The target is a DUF2835 domain-containing protein from a Cellvibrionales bacterium.

Target sequence: MVNKLTETDGVAEQYIVELAISKQELLKYYRGAASQISAVATDGQTILFPVTAIQPFVTHEGVFGRFQLQVNSQGRLLKISLQ

Starting nanobody, numbered sequentially along its chain: QVQLQESGGGLVQAGGSLRLSCAASGGTSSILIMAWFRQAPGKAREFAAGIVVVFDDTDYEDSVKGRFTISRDNAKNTMYLQMNSLKPEDTAVYYCAALTELGGRKDTEPEAYKYWGKGTQVTVSS

Backbone model:
């Protein structure tokens, strides 16, 4: 068995999204109505990512701010950070 | 790994009150939702009350709404269920449960919860 091409699934795309997710909207995710967040990036593209990714940024009011998302070639989120 | 331990069950007359406690330990920062489920004799385990930890947002099954109050003491990692105006129909084993991973299941489904206590019996006599 040979794995000659170990492809590092590194950053293929970066997006900037402005998030303004109220407590009420977040409760839908916590209560099982959805598990993916849909947001429109500044370039107009719709980005889907798991709600668990924003967990570190949740306050009692929700999630607000400008976030950078780094995704791989398969569209999987690698990193999310507050700008 | 989260561990849950219930206390406070017992025998009480209809119209009476009980307060259940659920102490959480181990990995408690991973807990997203804490809930009480109950299982009456011959019935399925059913959601009674839950709290979304980060928001202290509570929800109740319709039959207990207005009589039961769920609350949390953040410093003690302990959830409480204050049960007032108890009815014989409230007789059940009450289970504390913790949800640590969002997986698209409703928080009223027992399958959404990874960690469970041993249960505590509540018996309401007429």
């Amino acid at each position: 068995m040979v794995n000659k091409l170990t492809e590092t699934d590194g950053v293929a795309e970066q997006y900037i999204v402005e998030l303004a997710i109220s407590k009420q909207e977040l409760l839908k995710y916590y209560r099982g109505a959805a598990s993916q967040i849909s947001a429109v990036a500044t370039d107009g593209q719709t980005i889907l990512f798991p709600v668990t990714a924003i967990q570190p940024f949740v306050t009692h009011e929700g999630v607000f701010g400008r976030f950078q998302l780094q995704v791989n070639s398969q569209g999987r989120l690698l990193k999310i950070s507050l700008q | 790994q989260v561990q849950l331990q219930e206390s406070g069950g017992g025998l009480v007359q209809a119209g009476g009150s009980l307060r259940l406690s659920c102490a959480a330990s181990g990995g408690t920062s991973s807990i997203l939702i804490m809930a009480w489920f109950r299982q009456a004799p011959g019935k399925a385990r059913e959601f009674a009350a839950g709290i979304v930890v980060v928001f202290d947002d509570t929800d109740y099954e319709d039959s207990v709404k207005g009589r039961f109050t769920i609350s949390r003491d953040n410093a003690k990692n302990t959830m409480y269920l204050q049960m007032n105006s108890l009815k014989p129909e409230d007789t059940a084993v009450y289970y504390c449960a913790a949800l640590t991973e969002l997986g698209g299941r409703k928080d009223t489904e027992p399958e959404a919860y990874k960690y469970w206590g041993k249960g505590t019996q509540v018996t309401v006599s007429s």

Every structure here, and every gain, loss or tie in binding, is computed rather than measured.

Problem: We change the binder's L to F at position 32, V to P at 52 and L to Y at 102. All three originals rest against target Y30, with L32 also reaching target Q55, V52 target L27, and L102 target V51. Should we expect affinity to rise or fall?

Solution: It is expected to fall sharply, and the starting design remains the current lead. The variant has no reliable placement on the target. Disturbing three neighbours of Y30 may be too much, but we cannot single out one substitution.

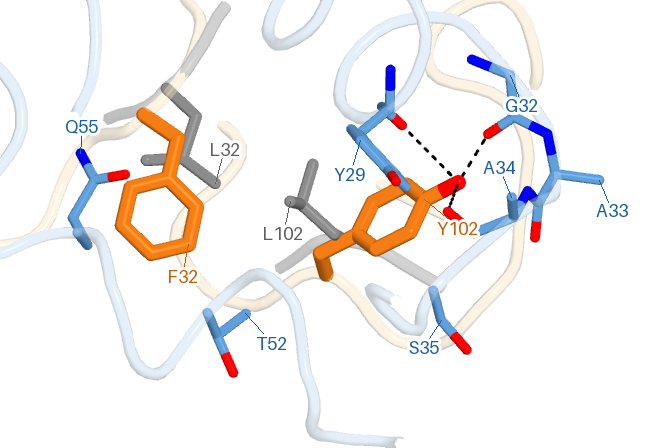
L to Y at 102 and L to F at 32 near target Y29, T52 and Q55, with old side chains gray, new ones orange and target residues blue. Throughout, dashed lines are the polar contacts of just the one model drawn; the discussion ignores those that don't recur across predictions.

Problem: Binder G50, in CDR2, makes no lasting contact with the target. Would ordering G to Q at position 50 give us a better binder?

Solution: No, a worse one is predicted. Q50 only grazes target R31, which does not explain the loss. Perhaps the nanobody has little room for a side chain here.

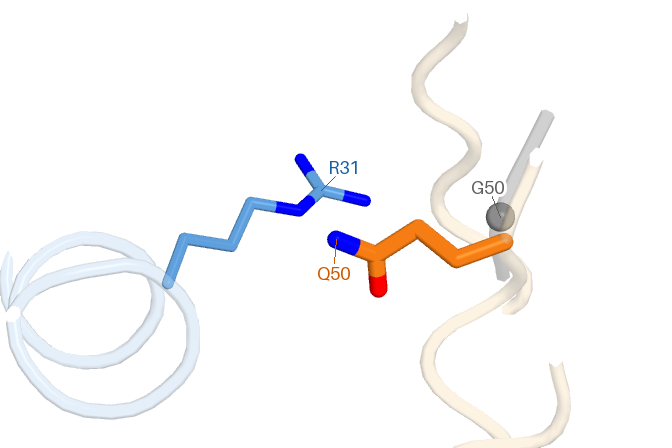
G to Q at 50, beside target R31.

Problem: Binder V52 sits against target L27 and Y30. What does V to F at position 52 do to binding?

Solution: It greatly weakens predicted binding, and no dependable complex emerges. Both side chains are hydrophobic, so the likely trouble is fitting a ring into a space that suits valine.

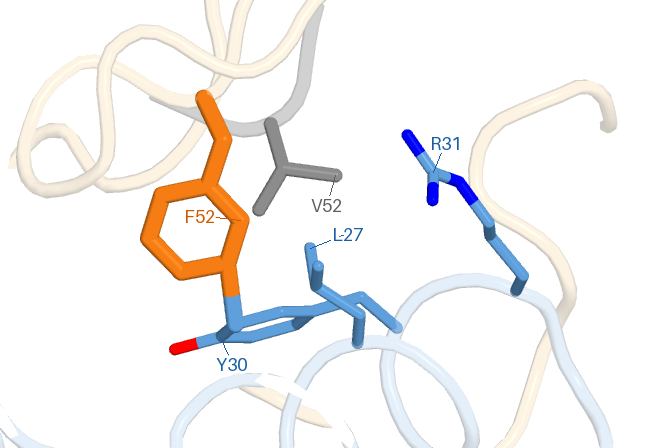
V to F at 52, with target L27, Y30 and R31.

Problem: Binder K106, in CDR3, brushes target R31 and G32. How does K to Q at position 106 compare with the current lead?

Solution: It matches the lead closely in predicted affinity and is not kept. Q106 brushes the same two residues, suggesting that the charge at this peripheral position matters little.

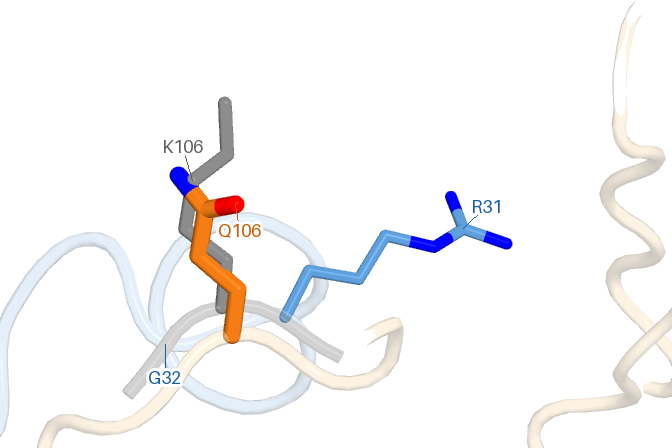
K to Q at 106, near target R31 and G32.

Problem: Binder V54 lies against target Y30 and V58. Would V to S at position 54 bind less well than the current lead?

Solution: Yes, less well, by prediction, and where the variant sits becomes uncertain. Small, polar serine probably cannot cover this hydrophobic patch as valine does.

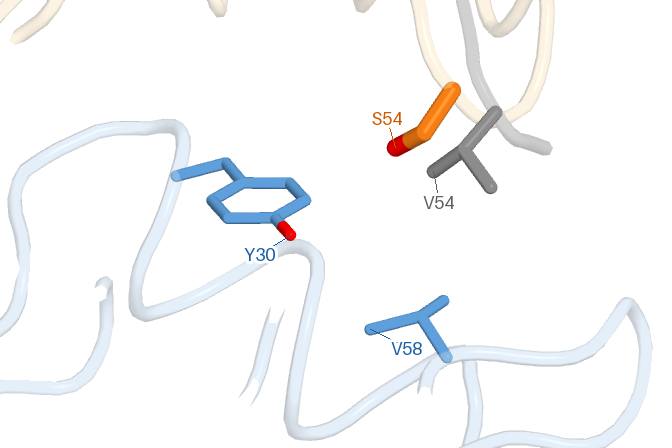
V to S at 54, with target Y30 and V58.

Problem: Take F to D at position 55, G to S at 104 and K to D at 106. Binder F55 nestles among target K23, L26, L27, Y30, V58 and H60. Binder G104 skims target G32 and S35, and K106 skims target R31 and G32. Is the set expected to enhance affinity or reduce it?

Solution: It is expected to reduce it greatly, with no convincing binding arrangement. Putting a charge in a largely hydrophobic pocket is the natural suspect, though this step does not isolate it.

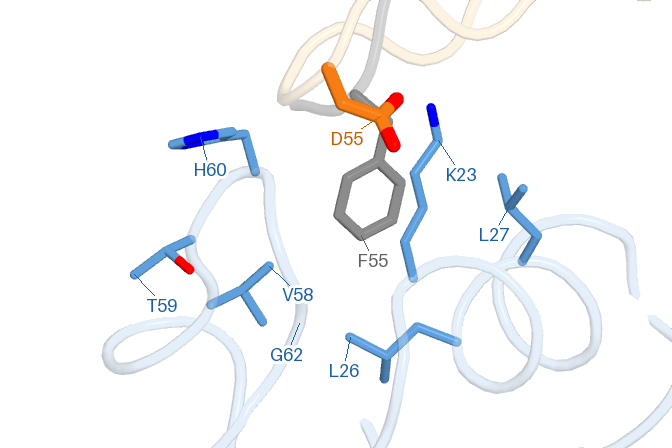
F to D at 55, laid onto the earlier design's pose, among target K23, L26, L27, V58 and H60.

Problem: Consider V to R at position 54, D to A at 59 and D to Y at 107. Binder V54 meets target Y30 and V58, D59 grazes target R31, and D107 forms a salt bridge with that arginine. Would this order buy us a better binder?

Solution: No, the prediction is a worse binder, with no settled position. Losing the salt bridge and bringing a charge to a hydrophobic patch could both contribute.

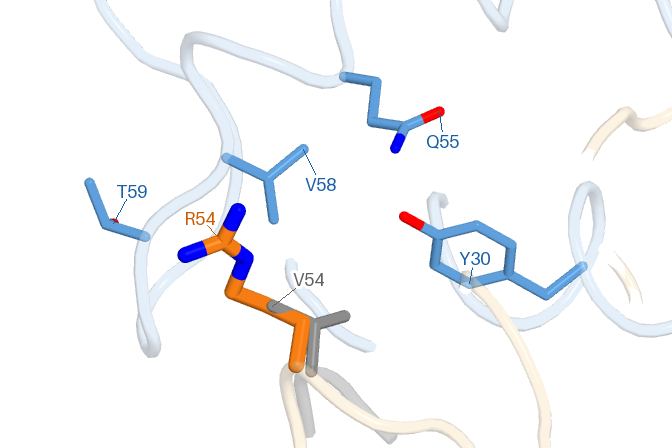
V to R at 54, with target Y30, Q55 and V58.

Problem: Now try L to R at position 32, F to L at 55 and R to E at 105. Binder L32 touches target Y30 and Q55, F55 occupies the pocket, and R105 brushes target R31 and G32. What happens to binding?

Solution: Predicted binding weakens, and the modelled complex is unreliable. Leucine may underfill the pocket, but either charged substitution could share the blame.

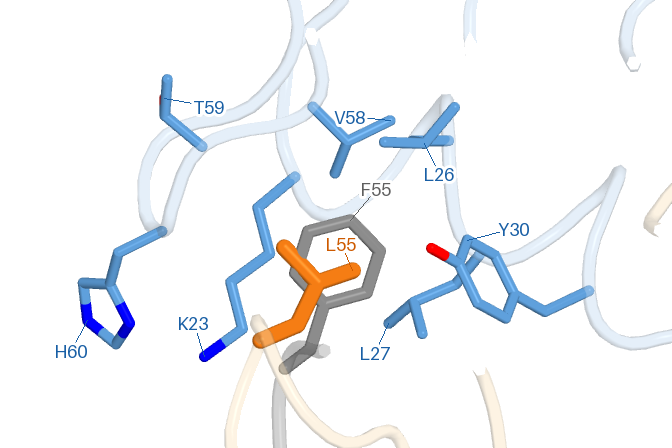
F to L at 55, among target L26, L27, Y30, V58 and H60.

Problem: Return to binder V52, against target L27 and Y30. How does V to D at position 52 compare with the current lead?

Solution: It falls far short in predicted affinity and cannot be placed with confidence. Aspartate is near valine in size, so the likely cost is burying a charge against nonpolar side chains.

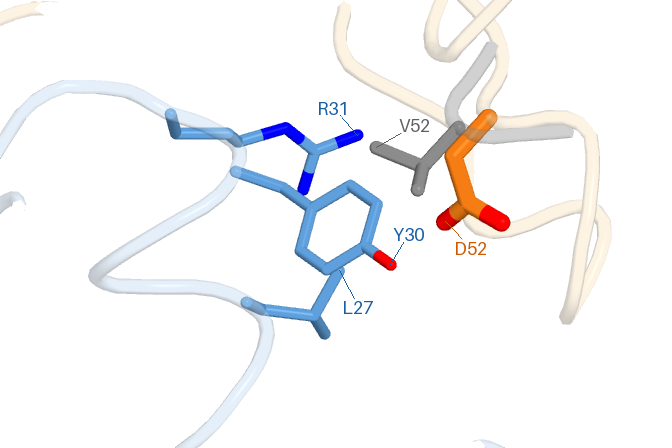
V to D at 52, laid onto the earlier design's pose, with target L27, Y30 and R31.

Problem: We combine F to V at position 55, D to P at 57 and D to L at 107. Binder F55 fills the pocket, and D107 pairs with target R31. Binder D57 forms salt bridges with target K23 and R31, touches target L27, and hydrogen-bonds to R31 through its backbone. Would this variant bind less well?

Solution: Yes, far less well in the prediction, with no trustworthy complex. Shrinking the pocket residue while removing both acidic partners of R31 plausibly takes away several anchors at once.

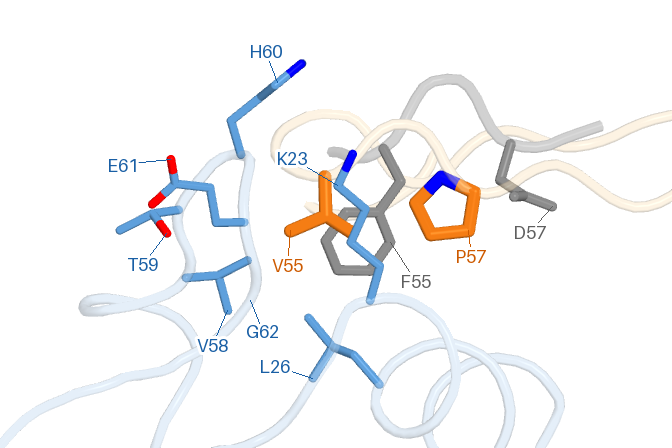
F to V at 55 and D to P at 57, near target K23, L26, V58 and H60.

Problem: Next come L to F at position 32, L to E at 102 and R to K at 105. Binder L32 contacts target Y30 and Q55, L102 contacts target Y30 and V51, and R105 skims target R31 and G32. Do we expect higher affinity or lower?

Solution: We expect neither, so the lead stands. Binder F32 keeps leucine's contacts and adds target T52, E102 trades target Y30 for T52, and K105 stays peripheral. Binder I33 shifts from target Y30 to R31. This edge seems adaptable, although gains and losses may be cancelling.

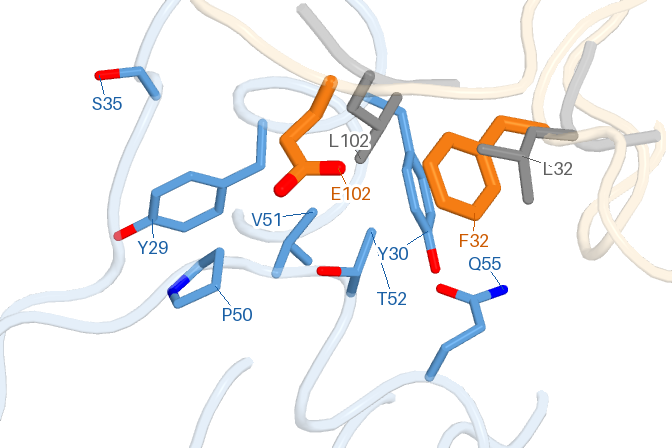
L to E at 102 and L to F at 32, with target Y30, V51, T52 and Q55.

Problem: Take D to Y at position 57, L to Y at 102 and D to E at 107. Binder D57 pairs with target K23 and R31, L102 rests on target Y30 and V51, and D107 pairs with R31. Would we get a better binder by ordering this?

Solution: No, a much worse one is predicted, and its placement is doubtful. Tyrosine cannot replace the salt bridges of D57, though the added bulk at 102 or the longer acid at 107 may also hurt.

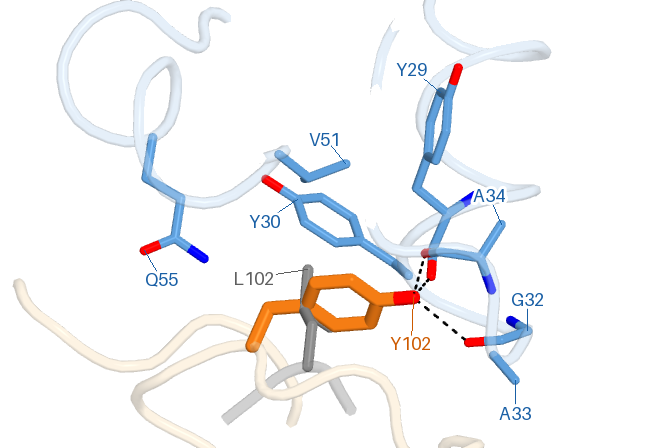
L to Y at 102, near target Y29, Y30, V51 and Q55.

Problem: Binder L32, in CDR1, leans on target Y30 and Q55. What does L to H at position 32 do to binding?

Solution: It strengthens predicted binding, and this variant becomes the current lead. H32 keeps both contacts and adds a hydrogen bond to target Q55. Histidine probably suits the spot because its ring can lie against tyrosine while offering a nitrogen to the glutamine amide.

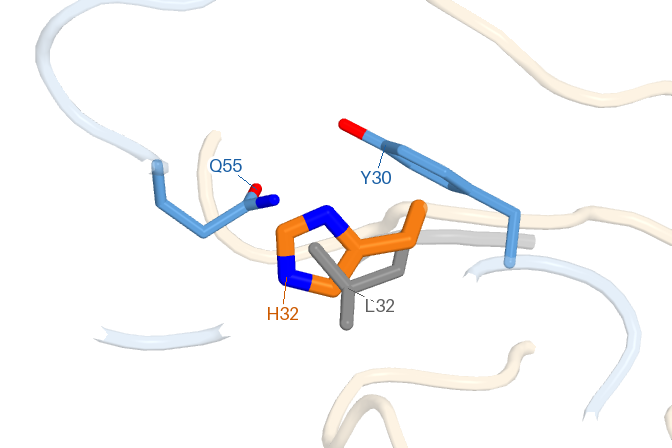
L to H at 32, with target Y30 and Q55.

Problem: With H32 in place, we change V to Y at position 54, F to W at 55 and T to P at 58. Binder V54 touches target Y30 and V58, F55 fills the pocket, and T58 grazes target R31. How does this compare with the current lead?

Solution: It outperforms the lead in predicted affinity, and all three substitutions carry forward. Binder Y54 lies along target V58, T59 and H60, hydrogen-bonding to the backbone of V58 and H60. Binder W55 keeps the pocket contacts and also bonds to the H60 backbone. The backbone of binder P58 bonds to target R31, which binder V52 and I33 now touch as well, I33 having left Y30. Rings bearing hydrogen-bond donors seem to suit this target loop, but this step cannot divide the credit.

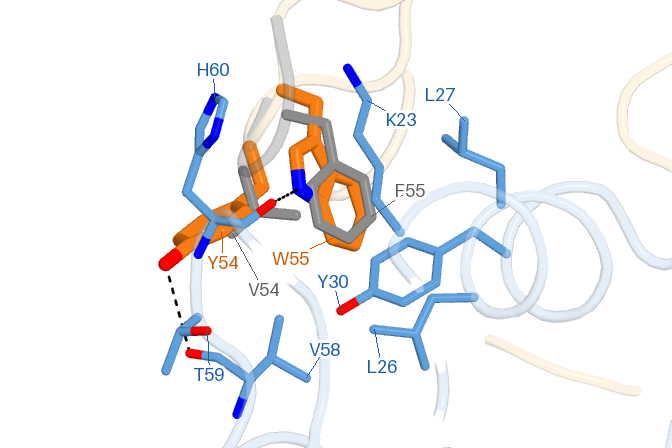
F to W at 55 and V to Y at 54, with target L27, Y30, V58, T59 and H60.

Problem: Binder V52 now touches target L27, Y30 and R31. Would V to I at position 52 bind less well than the current lead?

Solution: Yes, it is predicted to bind less well. I52 keeps target Y30 and R31 but loses L27, and binder I33 loses R31. Even one extra carbon seems to disturb a tight fit.

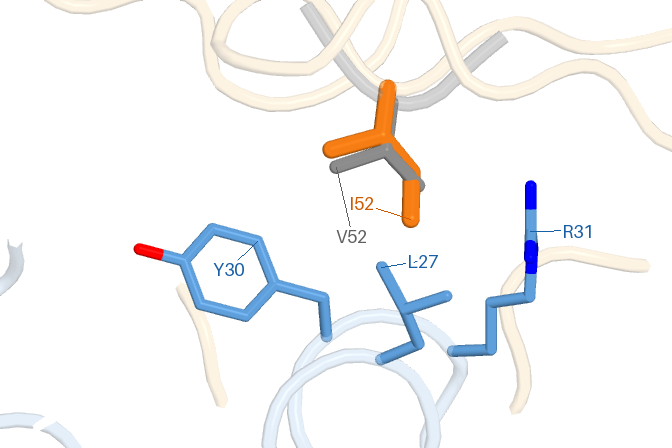
V to I at 52, with target L27, Y30 and R31.

Problem: Consider Y to T at position 54, D to V at 57 and L to Q at 102. Binder Y54 bonds to the target loop's backbone, D57 pairs with target K23 and R31, and L102 touches target Y30, V51 and Q55. Is affinity expected to go up or down?

Solution: It is expected to go far down, with no credible complex. Threonine probably lacks tyrosine's reach and valine cannot form salt bridges, but the individual costs are unknown.

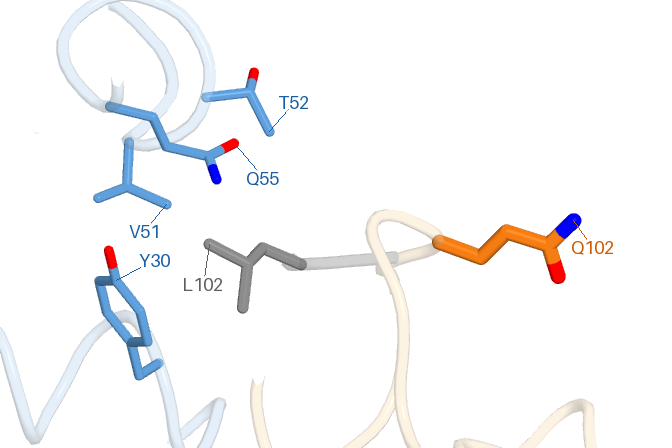
L to Q at 102, laid onto the earlier design's pose, with target Y30, V51, T52 and Q55.

Problem: Binder W55 fills the pocket and hydrogen-bonds to the backbone of target H60. Would ordering W to F at position 55 give us a better binder?

Solution: No, a worse one is predicted. F55 retains most pocket contacts but loses target V58 and the hydrogen bond. This lone reversal suggests that tryptophan contributes in its own right, through its larger ring and its NH.

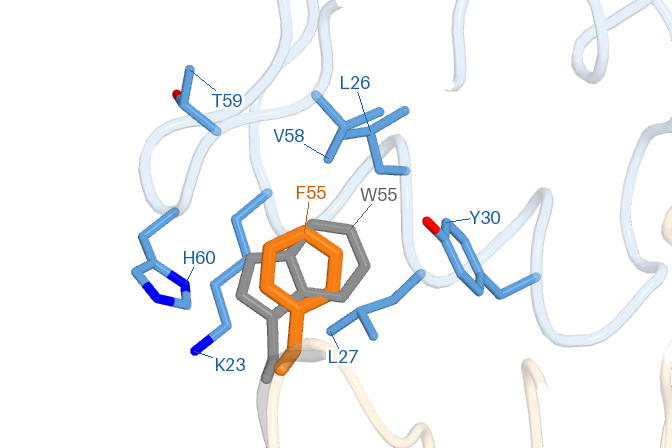
W to F at 55, among target K23, L26, L27, Y30, V58 and H60.

The best design overall carries L to H at position 32, V to Y at 54, F to W at 55 and T to P at 58. It is predicted to bind far better than the start, with a confidently modelled interface.

Final sequence: QVQLQESGGGLVQAGGSLRLSCAASGGTSSIHIMAWFRQAPGKAREFAAGIVVYWDDPDYEDSVKGRFTISRDNAKNTMYLQMNSLKPEDTAVYYCAALTELGGRKDTEPEAYKYWGKGTQVTVSS

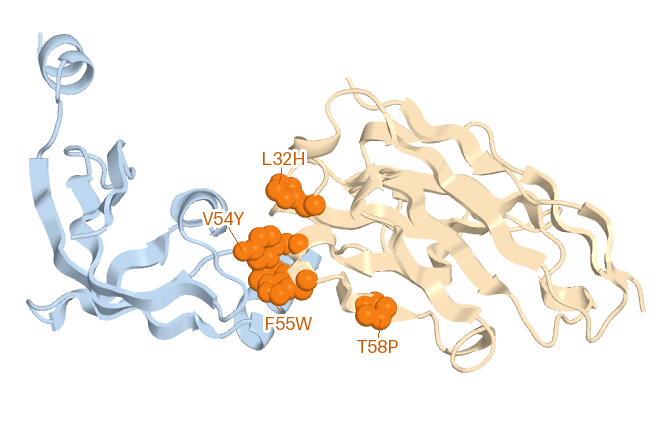
The whole final complex, with the target pale blue, the binder pale orange and side chains that differ from the start as orange spheres.

What does this target want? The predictions favor tryptophan at binder position 55, filling the pocket of target K23, L26, L27, Y30, V58 and H60. Beside it they favor tyrosine at 54, reaching the target loop's backbone, and proline at 58, though these two were only introduced together with tryptophan. They also favor a compact valine at binder 52, histidine at 32 for target Y30 and Q55, and aspartates at 57 and 107 around target R31. Binder I33 and L102 complete the packing, while 105 and 106 lie at the margin.

The predictions argue against extra bulk or charge at binder 52, serine at 54, a smaller residue at 55 and glutamine in place of G50. Every variant that replaces either aspartate also fares worse, although always alongside other substitutions.